Student: The target is a bacterial protein containing a calcium/calmodulin-dependent protein kinase II association domain, and the sequence may cover just one domain.

Target: MNSTDTAAIEALFDRWNASLQTGDPKAVVKNYAERSILLPTVSNVPRLTAEEKEDYFVHFLTNEPSGVIDMRQITMNGDLAIDSGLYTFTFGKTGQKVKARYSFAYQNIDGEWLIVSHHSSAMPEAE

Starting minibinder, 65 residues: QELSLEERFEMMSFEEAEEAFEAALRKFMNGDDDMDEYDYAILYWFMKNYGFYALDVVLKVLKEQ

This is the structural model for those sequences.
Amino acid sequence: MNSTDTAAIEALFDRWNASLQTGDPKAVVKNYAERSILLPTVSNVPRLTAEEKEDYFVHFLTNEPSGVIDMRQITMNGDLAIDSGLYTFTFGKTGQKVKARYSFAYQNIDGEWLIVSHHSSAMPEAE
Amino acid sequence: QELSLEERFEMMSFEEAEEAFEAALRKFMNGDDDMDEYDYAILYWFMKNYGFYALDVVLKVLKEQ
């Protein structure tokens, strides 16, 4: 078991989360592979194209979000990796917090780990 | 009378819907040029209605690339 490989996958969330701080939806979408799916936390509409993903992040970024991993499990198999668990967003605009269940599936494409599937769902019960 | 695509999808069993989704997802993820209206419709519909099942299908398709 190589903990260095897991650290590389952990860093991908940090990269995605840092891209939120740019305020630029296109910068966020660069974390995603060209052919990828997004099932986002605060929209019922699945996003397939880069334009569809950008549209989601145009609205999401207005909240000034910052994420923290609460609980995580990483599994790797060759050029694929899954990072799944719970994360909490703090919205800088309002101070509100949104906890969600997540999965990121990554594929190493030409030496770069990119998101190929991202599913995020709100917790079903009020806290 | 003609059924809409959504009406046709709603008549599918889960197993039929999952197979249709996998076929369309394979085209999408592999970059096939022959995606049509049906393929896109089943992708959006299945993810909207059964989204949490989609990860297993995505992983299956990616593993087979």
């Amino acid at each position: 078991m190589n903990s260095t490989d897991t650290a590389a996958i952990e860093a991908l969330f940090d990269r995605w989360n840092a891209s939120l701080q740019t305020g630029d939806p296109k910068a966020v979408v660069k974390n995603y592979a060209e052919r990828s799916i997004l099932l986002p936390t605060v929209s019922n509409v699945p996003r397939l194209t880069a334009e569809e993903k950008e549209d989601y992040f145009v609205h999401f970024l207005t909240n000034e979000p910052s994420g923290v991993i609460d609980m995580r499990q990483i599994t790797m198999n060759g050029d694929l990796a899954i990072d799944s668990g719970l994360y909490t967003f703090t919205f800088g605009k309002t101070g509100q917090k949104v906890k969600a269940r997540y999965s990121f599936a990554y594929q190493n494409i030409d030496g770069e780990w990119l998101i190929v599937s991202h599913h995020s769902s709100a917790m079903p019960e009020a806290e | 009378q003609e059924l809409s695509l959504e009406e046709r999808f709603e008549m599918m069993s889960f197993e039929e819907a999952e197979e249709a989704f996998e076929a369309a997802l394979r085209k999408f993820m592999n970059g096939d040029d022959d995606m049509d209206e049906y393929d896109y419709a089943i992708l959006y519909w299945f993810m909207k209605n059964y989204g949490f099942y989609a990860l297993d299908v995505v992983l299956k398709v990616l593993k087979e690339q």

How does this binder sit on the target?

Tutor: It has three helices, but no placement on the target that can be trusted. All the structures and binding effects we discuss are inferred by computation, not observed.

Student: Assume Met47Arg, Val58Lys and Gln65Ile are introduced into the binder. Is binding predicted to drop?

Tutor: Yes, it is predicted to drop. Two hydrophobic side chains on helix 3 become positively charged, and the terminal glutamine becomes hydrophobic. Neither version docks reliably, so contacts cannot explain the result. The parent sequence, meaning the best design so far and the basis of each step, stays the same.

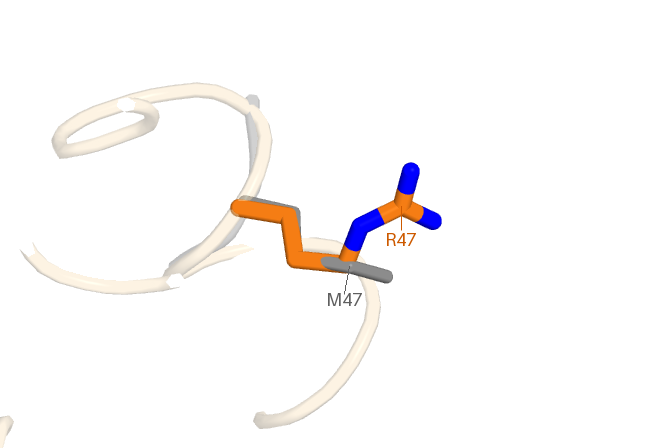
Met47Arg with the old binder laid onto the new pose, in the close-up colours of gray for the old side chain, orange for the new and blue for target residues, though none is near enough here. Throughout, dashed lines are the polar contacts of just the one model drawn; the discussion ignores those that don't recur across predictions.

Student: Is complex formation favoured or disfavoured by Val58Ile?

Tutor: Favoured, in the prediction. The binder now takes a definite position, with Ile58 on helix 3 against the target's Ile37. Isoleucine keeps valine's branching and adds one carbon, which may help it reach that hydrophobic partner. Ile58 joins the parent sequence.

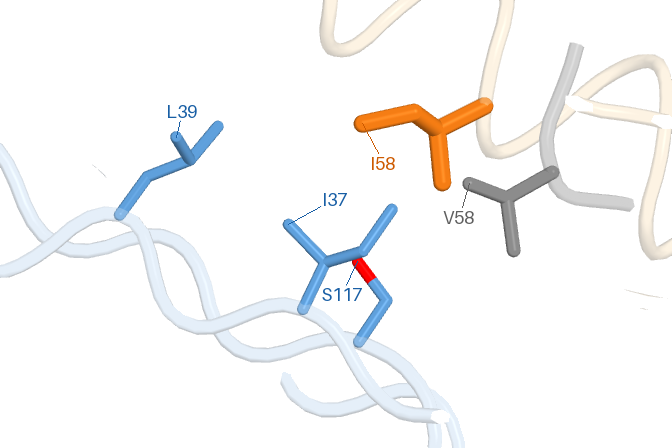
Val58Ile beside target Ile37, Leu39 and Ser117.

Student: Gly31Ser, Leu43Pro and Met47Ile: good idea or bad idea for binding?

Tutor: Bad idea; predicted binding falls sharply, and docking becomes uncertain. In the parent, loop residue Gly31 grazes target Arg35. On helix 3, Leu43 meets target Leu48, and Met47 lies across target Ile37, Leu39, Pro46 and Leu48. Proline tends to break helices and is a plausible culprit, but this step cannot separate the three replacements.

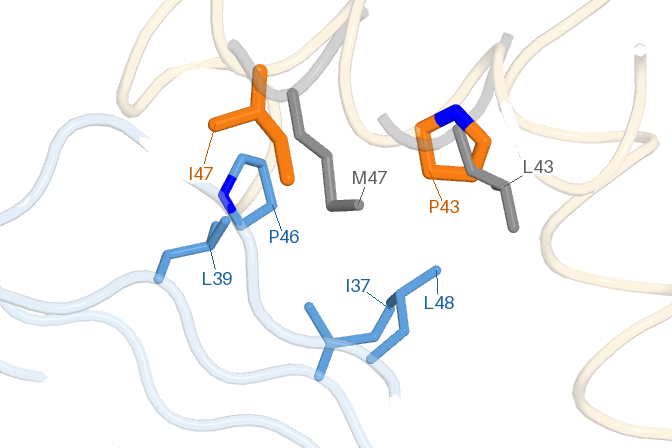
Met47Ile and Leu43Pro laid onto the parent's pose, with target Ile37, Leu39, Pro46 and Leu48.

Student: Suppose Tyr44Arg is introduced. Is binding expected to drop?

Tutor: Yes, it is expected to weaken. Tyr44, on helix 3, rests against target Pro46, Leu48 and Glu52, and hydrogen-bonds to that glutamate. Arginine keeps the Leu48 contact and makes a salt bridge with Glu52, but leaves Pro46. Here the charge pair seems not to repay the ring's lost packing.

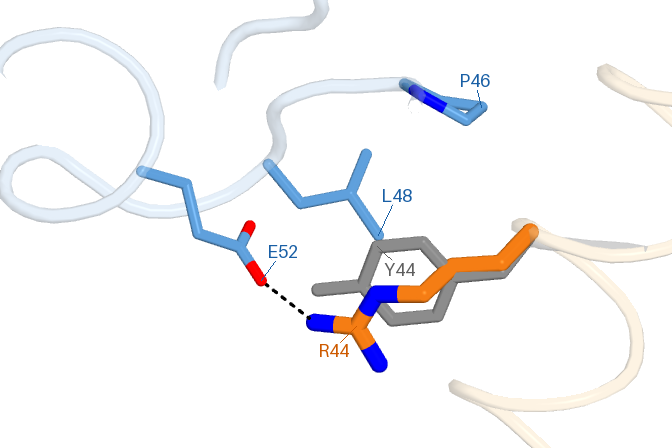
Tyr44Arg with target Pro46, Leu48 and Glu52.

Student: Do Met47Trp, Phe52Arg and Leu62Ala together favour or disfavour the complex?

Tutor: They are predicted to disfavour it strongly, leaving no dependable binding mode. Three helix 3 contacts change at once. Flexible Met47 gives way to a bulky ring, Phe52 no longer offers an aromatic face to target Arg101 and His119, and Leu62, which lies on target Leu80 and Val116, shrinks to a methyl group. Any of these could contribute.

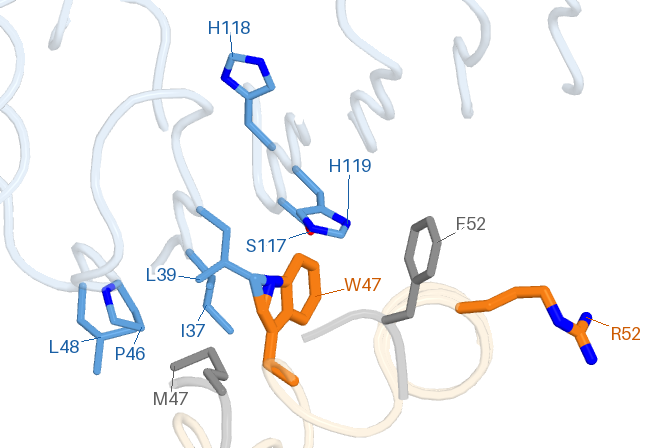
Met47Trp and Phe52Arg among target residues including Ile37, Leu39, Pro46, Leu48 and His119.

Student: Is Glu10Ala a good or bad idea for binding?

Tutor: Bad; modelled binding drops and the placement becomes unreliable. Glu10 is on helix 1 and has no lasting contact with the target, so the interface does not explain this one.

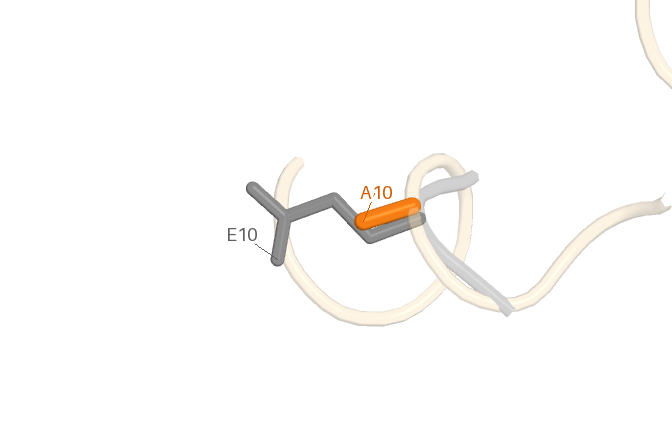
Glu10Ala, with no target residue close enough to draw.

Student: Assume Tyr44Leu is made. Does predicted binding fall?

Tutor: Yes, steeply, and the binder no longer docks convincingly. Leucine is hydrophobic, but lacks both the broad ring that covers target Pro46 and Leu48 and a polar group for target Glu52. Arginine can still engage that glutamate, which may be why it costs less.

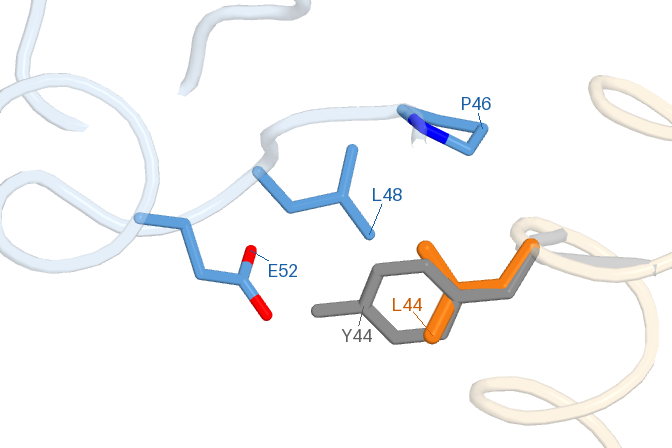
Tyr44Leu laid onto the parent's pose, near target Pro46, Leu48 and Glu52.

Student: Is complex formation favoured or disfavoured by Phe28Leu, Leu55Val and Leu59Phe?

Tutor: Heavily disfavoured, as computed, with no clear placement. Phe28, on helix 2, spans target Arg35, Ser36, Ile37 and Leu48. On helix 3, Leu55 meets target His119, while Leu59 only skims target Ile82 and Ala105. Trimming two contacts and enlarging a third side chain may spoil the fit, though each one's share is unknown.

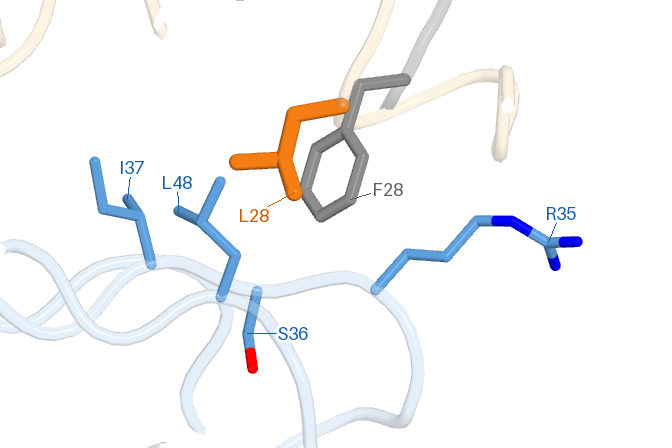
Phe28Leu with target Arg35, Ser36, Ile37 and Leu48.

Student: Lys63Trp: good idea or bad?

Tutor: Bad, with a large predicted loss and an unresolved pose. Lys63, near the end of helix 3, lies against target Leu80 and Ile82. Those hydrophobic neighbours probably accommodate a slender, flexible chain more readily than a rigid double ring.

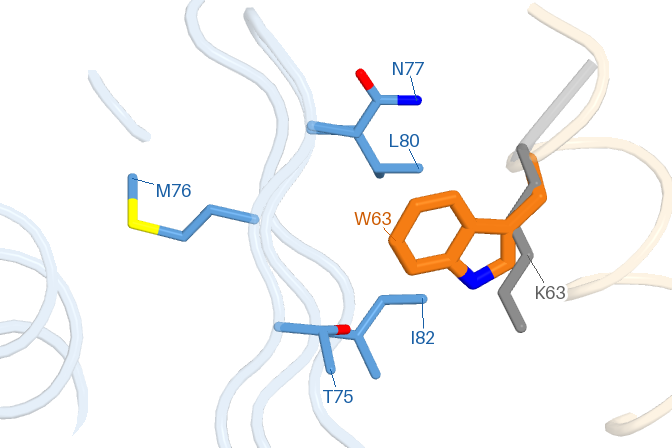
Lys63Trp laid onto the parent's pose, near target Thr75, Met76, Asn77, Leu80 and Ile82.

Student: If Leu25Phe, Met47Trp and Phe52Arg go in, is binding predicted to drop?

Tutor: Yes, greatly, and no reliable complex emerges. Leu25, on helix 2, only brushes target Ile37. The other two replacements again accompany a large loss, now with binder Leu62 intact. That casts suspicion on the pair without singling out either.

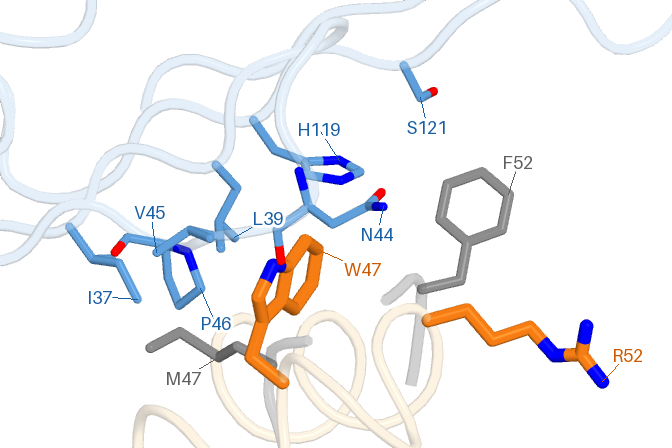
Met47Trp and Phe52Arg among target residues including Ile37, Leu39, Pro46, His119 and Ser121.

Student: Does Phe28Asp favour or disfavour the complex?

Tutor: It strongly disfavours it in the prediction, and the docking loses definition. A short, charged aspartate cannot cover target Ile37 and Leu48 as the ring does, and is costly to bury. Even with target Arg35 nearby, this position appears to need hydrophobic bulk.

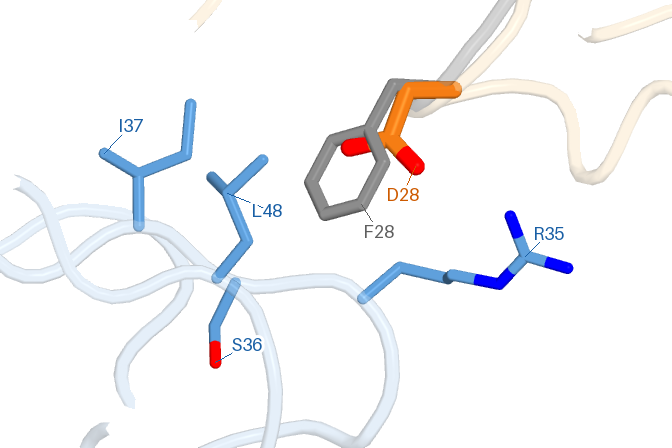
Phe28Asp laid onto the parent's pose, with target Arg35, Ser36, Ile37 and Leu48.

Student: What about Phe28Glu, Leu43Met and Lys48Leu: good or bad for binding?

Tutor: Bad; expected affinity falls, and the placement is again uncertain. Binder position 28 once more trades its ring for an acid, and Leu43, the partner of target Leu48, changes shape. The binder's own Lys48, on helix 3, only grazes target Asn44 and Pro46. The contacts do not show why this costs less than Phe28Asp alone.

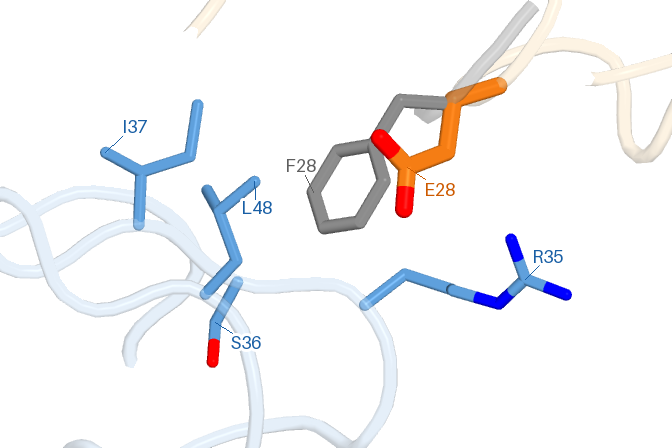
Phe28Glu laid onto the parent's pose, with target Arg35, Ser36, Ile37 and Leu48.

Student: Assume Tyr44Arg, Leu55Lys and Lys63Arg are combined. Is binding predicted to drop?

Tutor: No, it is predicted to stay about level. Arg44 forms its salt bridge with target Glu52, this time touching both Pro46 and Leu48. Lys55 keeps the contact with target His119, and Arg63 holds target Leu80 but not Ile82. Since Tyr44Arg alone is unfavourable, the other two may compensate. The parent sequence still carries only Val58Ile.

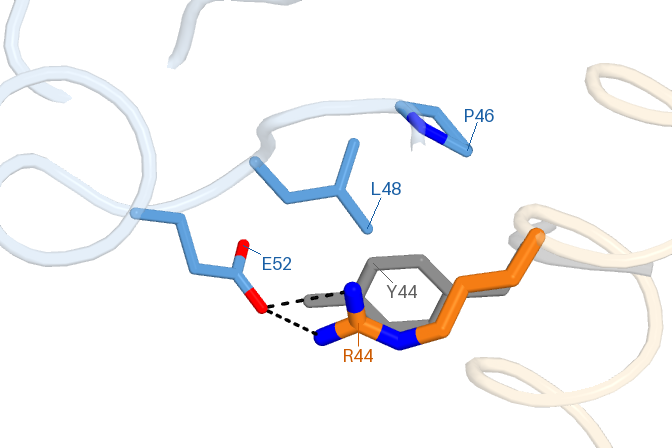
Tyr44Arg in the combined variant, with target Pro46, Leu48 and Glu52.

Student: Is complex formation favoured or disfavoured by Leu59Glu?

Tutor: Strongly disfavoured, by prediction, with no trustworthy pose. Leu59 has only glancing contact with target Ile82 and Ala105, but both are nonpolar. A charge there may lose water without gaining a partner, or may disturb the binder's own packing.

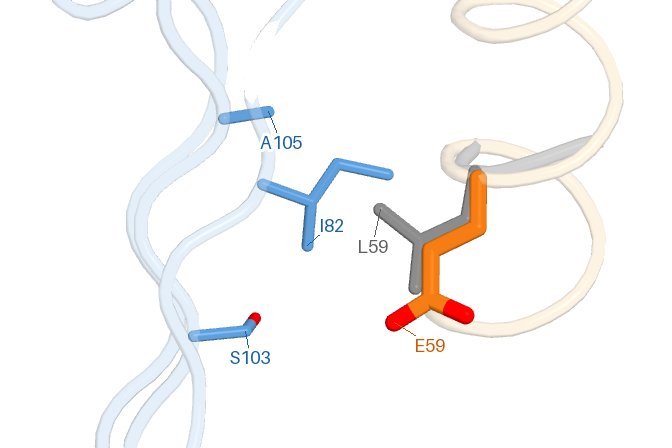
Leu59Glu laid onto the parent's pose, near target Ile82, Ser103 and Ala105.

Student: Met29Phe: good idea or bad idea?

Tutor: Good idea; predicted affinity rises greatly. Met29, on helix 2, makes only faint contact with target Arg35, Ile37 and Val116, whereas phenylalanine settles against Ile37. A rigid, flat ring probably covers this hydrophobic spot better than a mobile chain. The parent sequence now carries Phe29 and Ile58.

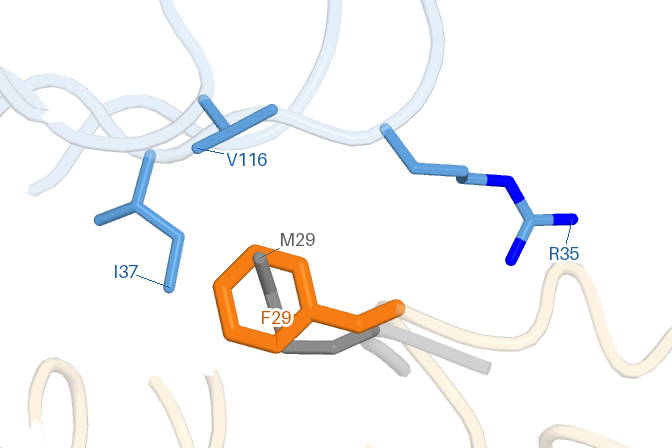
Met29Phe with target Arg35, Ile37 and Val116.

Student: Suppose Lys48Gln is introduced. Does computed binding drop?

Tutor: No, it holds roughly steady. Lysine skims target Asn44 and Pro46, while glutamine rests on Pro46. The positive charge seems to matter little here, and the parent keeps Lys48.

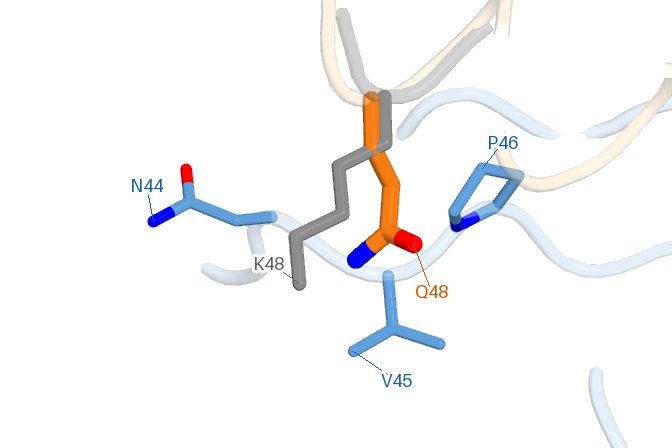
Lys48Gln beside target Asn44, Val45 and Pro46.

Student: Do Phe29Tyr, Asp32Asn and Leu43Phe favour or disfavour complex formation?

Tutor: They are predicted to disfavour it greatly, despite new contacts. Tyr29 touches target Arg35, Ile37 and Val116 and hydrogen-bonds to the Val116 backbone. Phe43 reaches target Ile37 and Leu48, and binder Tyr40 also meets that leucine. However, loop residue 32 loses its faint touch on target Arg35, and binder Tyr44, Met47 and Phe52 stop packing against target Glu52, Leu48 and His119, respectively. The local gains may come at the expense of the wider fit.

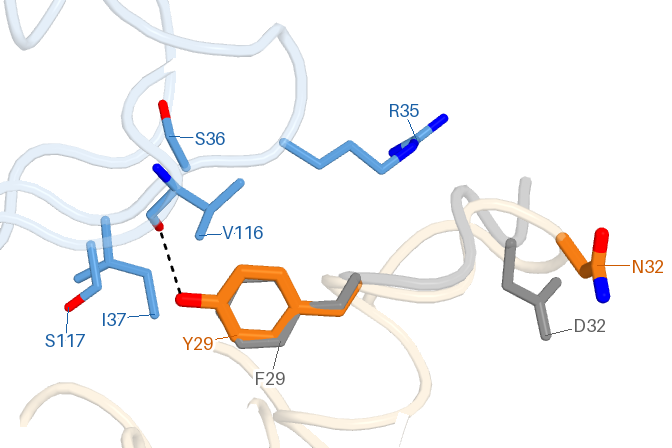
Phe29Tyr and Asp32Asn with target Arg35, Ser36, Ile37, Val116 and Ser117.

Student: Is Leu43Ile good or bad for binding?

Tutor: Bad; the predicted drop is large. Ile43 still touches target Leu48, but binder Met47 loses its contact with that residue. Branching next to the backbone may shift how helix 3 lies, so even an isomer can be costly.

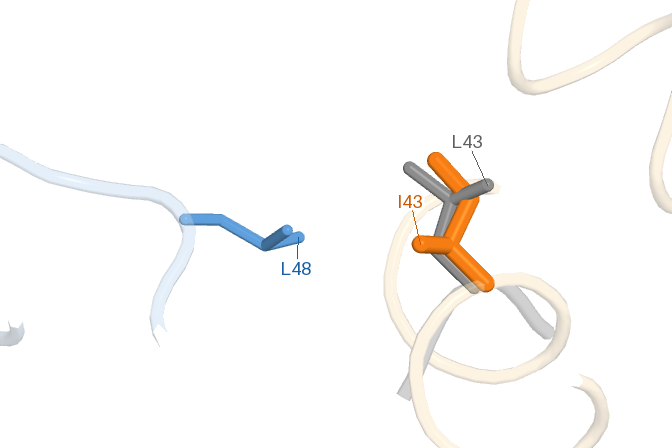
Leu43Ile beside target Leu48.

Student: Assume Phe52Glu, Leu55Lys and Lys63Arg are introduced. Is binding predicted to drop?

Tutor: No, it is predicted to rise. Where Phe52 leans on target Arg101 and His119, the binder's new Glu52 hydrogen-bonds to target His119 and Ser121. Lys55 maintains packing with His119, and position 63 moves from target Leu80 to Ile82. The hydrogen bonds plausibly suit this polar patch, but no step isolates Phe52Glu. All three replacements enter the parent sequence.

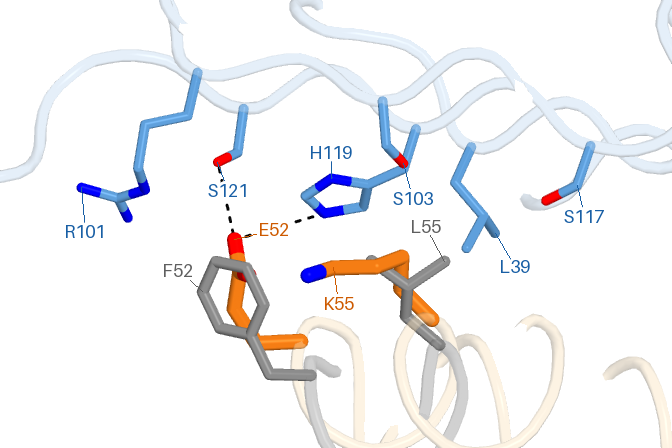
Phe52Glu and Leu55Lys with target Leu39, Arg101, Ser103, Ser117, His119 and Ser121.

Student: Which design is best overall?

Tutor: The one carrying Met29Phe, Phe52Glu, Leu55Lys, Val58Ile and Lys63Arg. It is predicted to bind far better than the start, with a confidently modelled interface.

Its sequence: QELSLEERFEMMSFEEAEEAFEAALRKFFNGDDDMDEYDYAILYWFMKNYGEYAKDVILKVLREQ

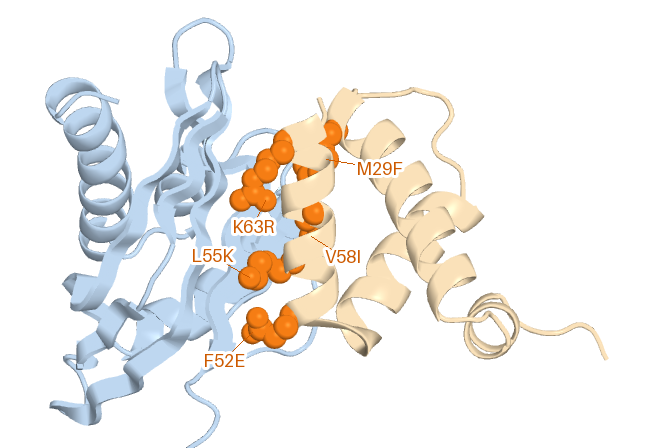
The whole final complex, with the target pale blue, the binder pale orange and side chains that differ from the start as orange spheres.

Student: So what does this target want from a binder?

Tutor: The predictions favour closely fitted hydrophobic cover over target Ile37, Leu39, Pro46 and Leu48. Helix 2 supplies two aromatic rings: Phe28, which also makes a backbone hydrogen bond to target Arg35, and Phe29, which lies on target Ile37 and Val116. Helix 3 adds Leu43, flexible Met47 and Ile58, while Leu62 extends the cover to target Leu80 and Val116.

Around that centre, they favour side chains with polar ends. Binder Tyr44 combines ring packing with a hydrogen bond to target Glu52. The binder's Glu52 pairs with target His119 and Ser121, and the long chains of Lys55 and Arg63 lie on target His119 and Ile82, though these three are supported only as a group.

The predictions argue against acids at binder positions 28 and 59, tryptophan at 63, isoleucine at 43, alanine at 10, and leucine or arginine as lone replacements at 44. Every combination that replaces Met47 also fares worse, and added contacts appear not to pay when they displace existing ones.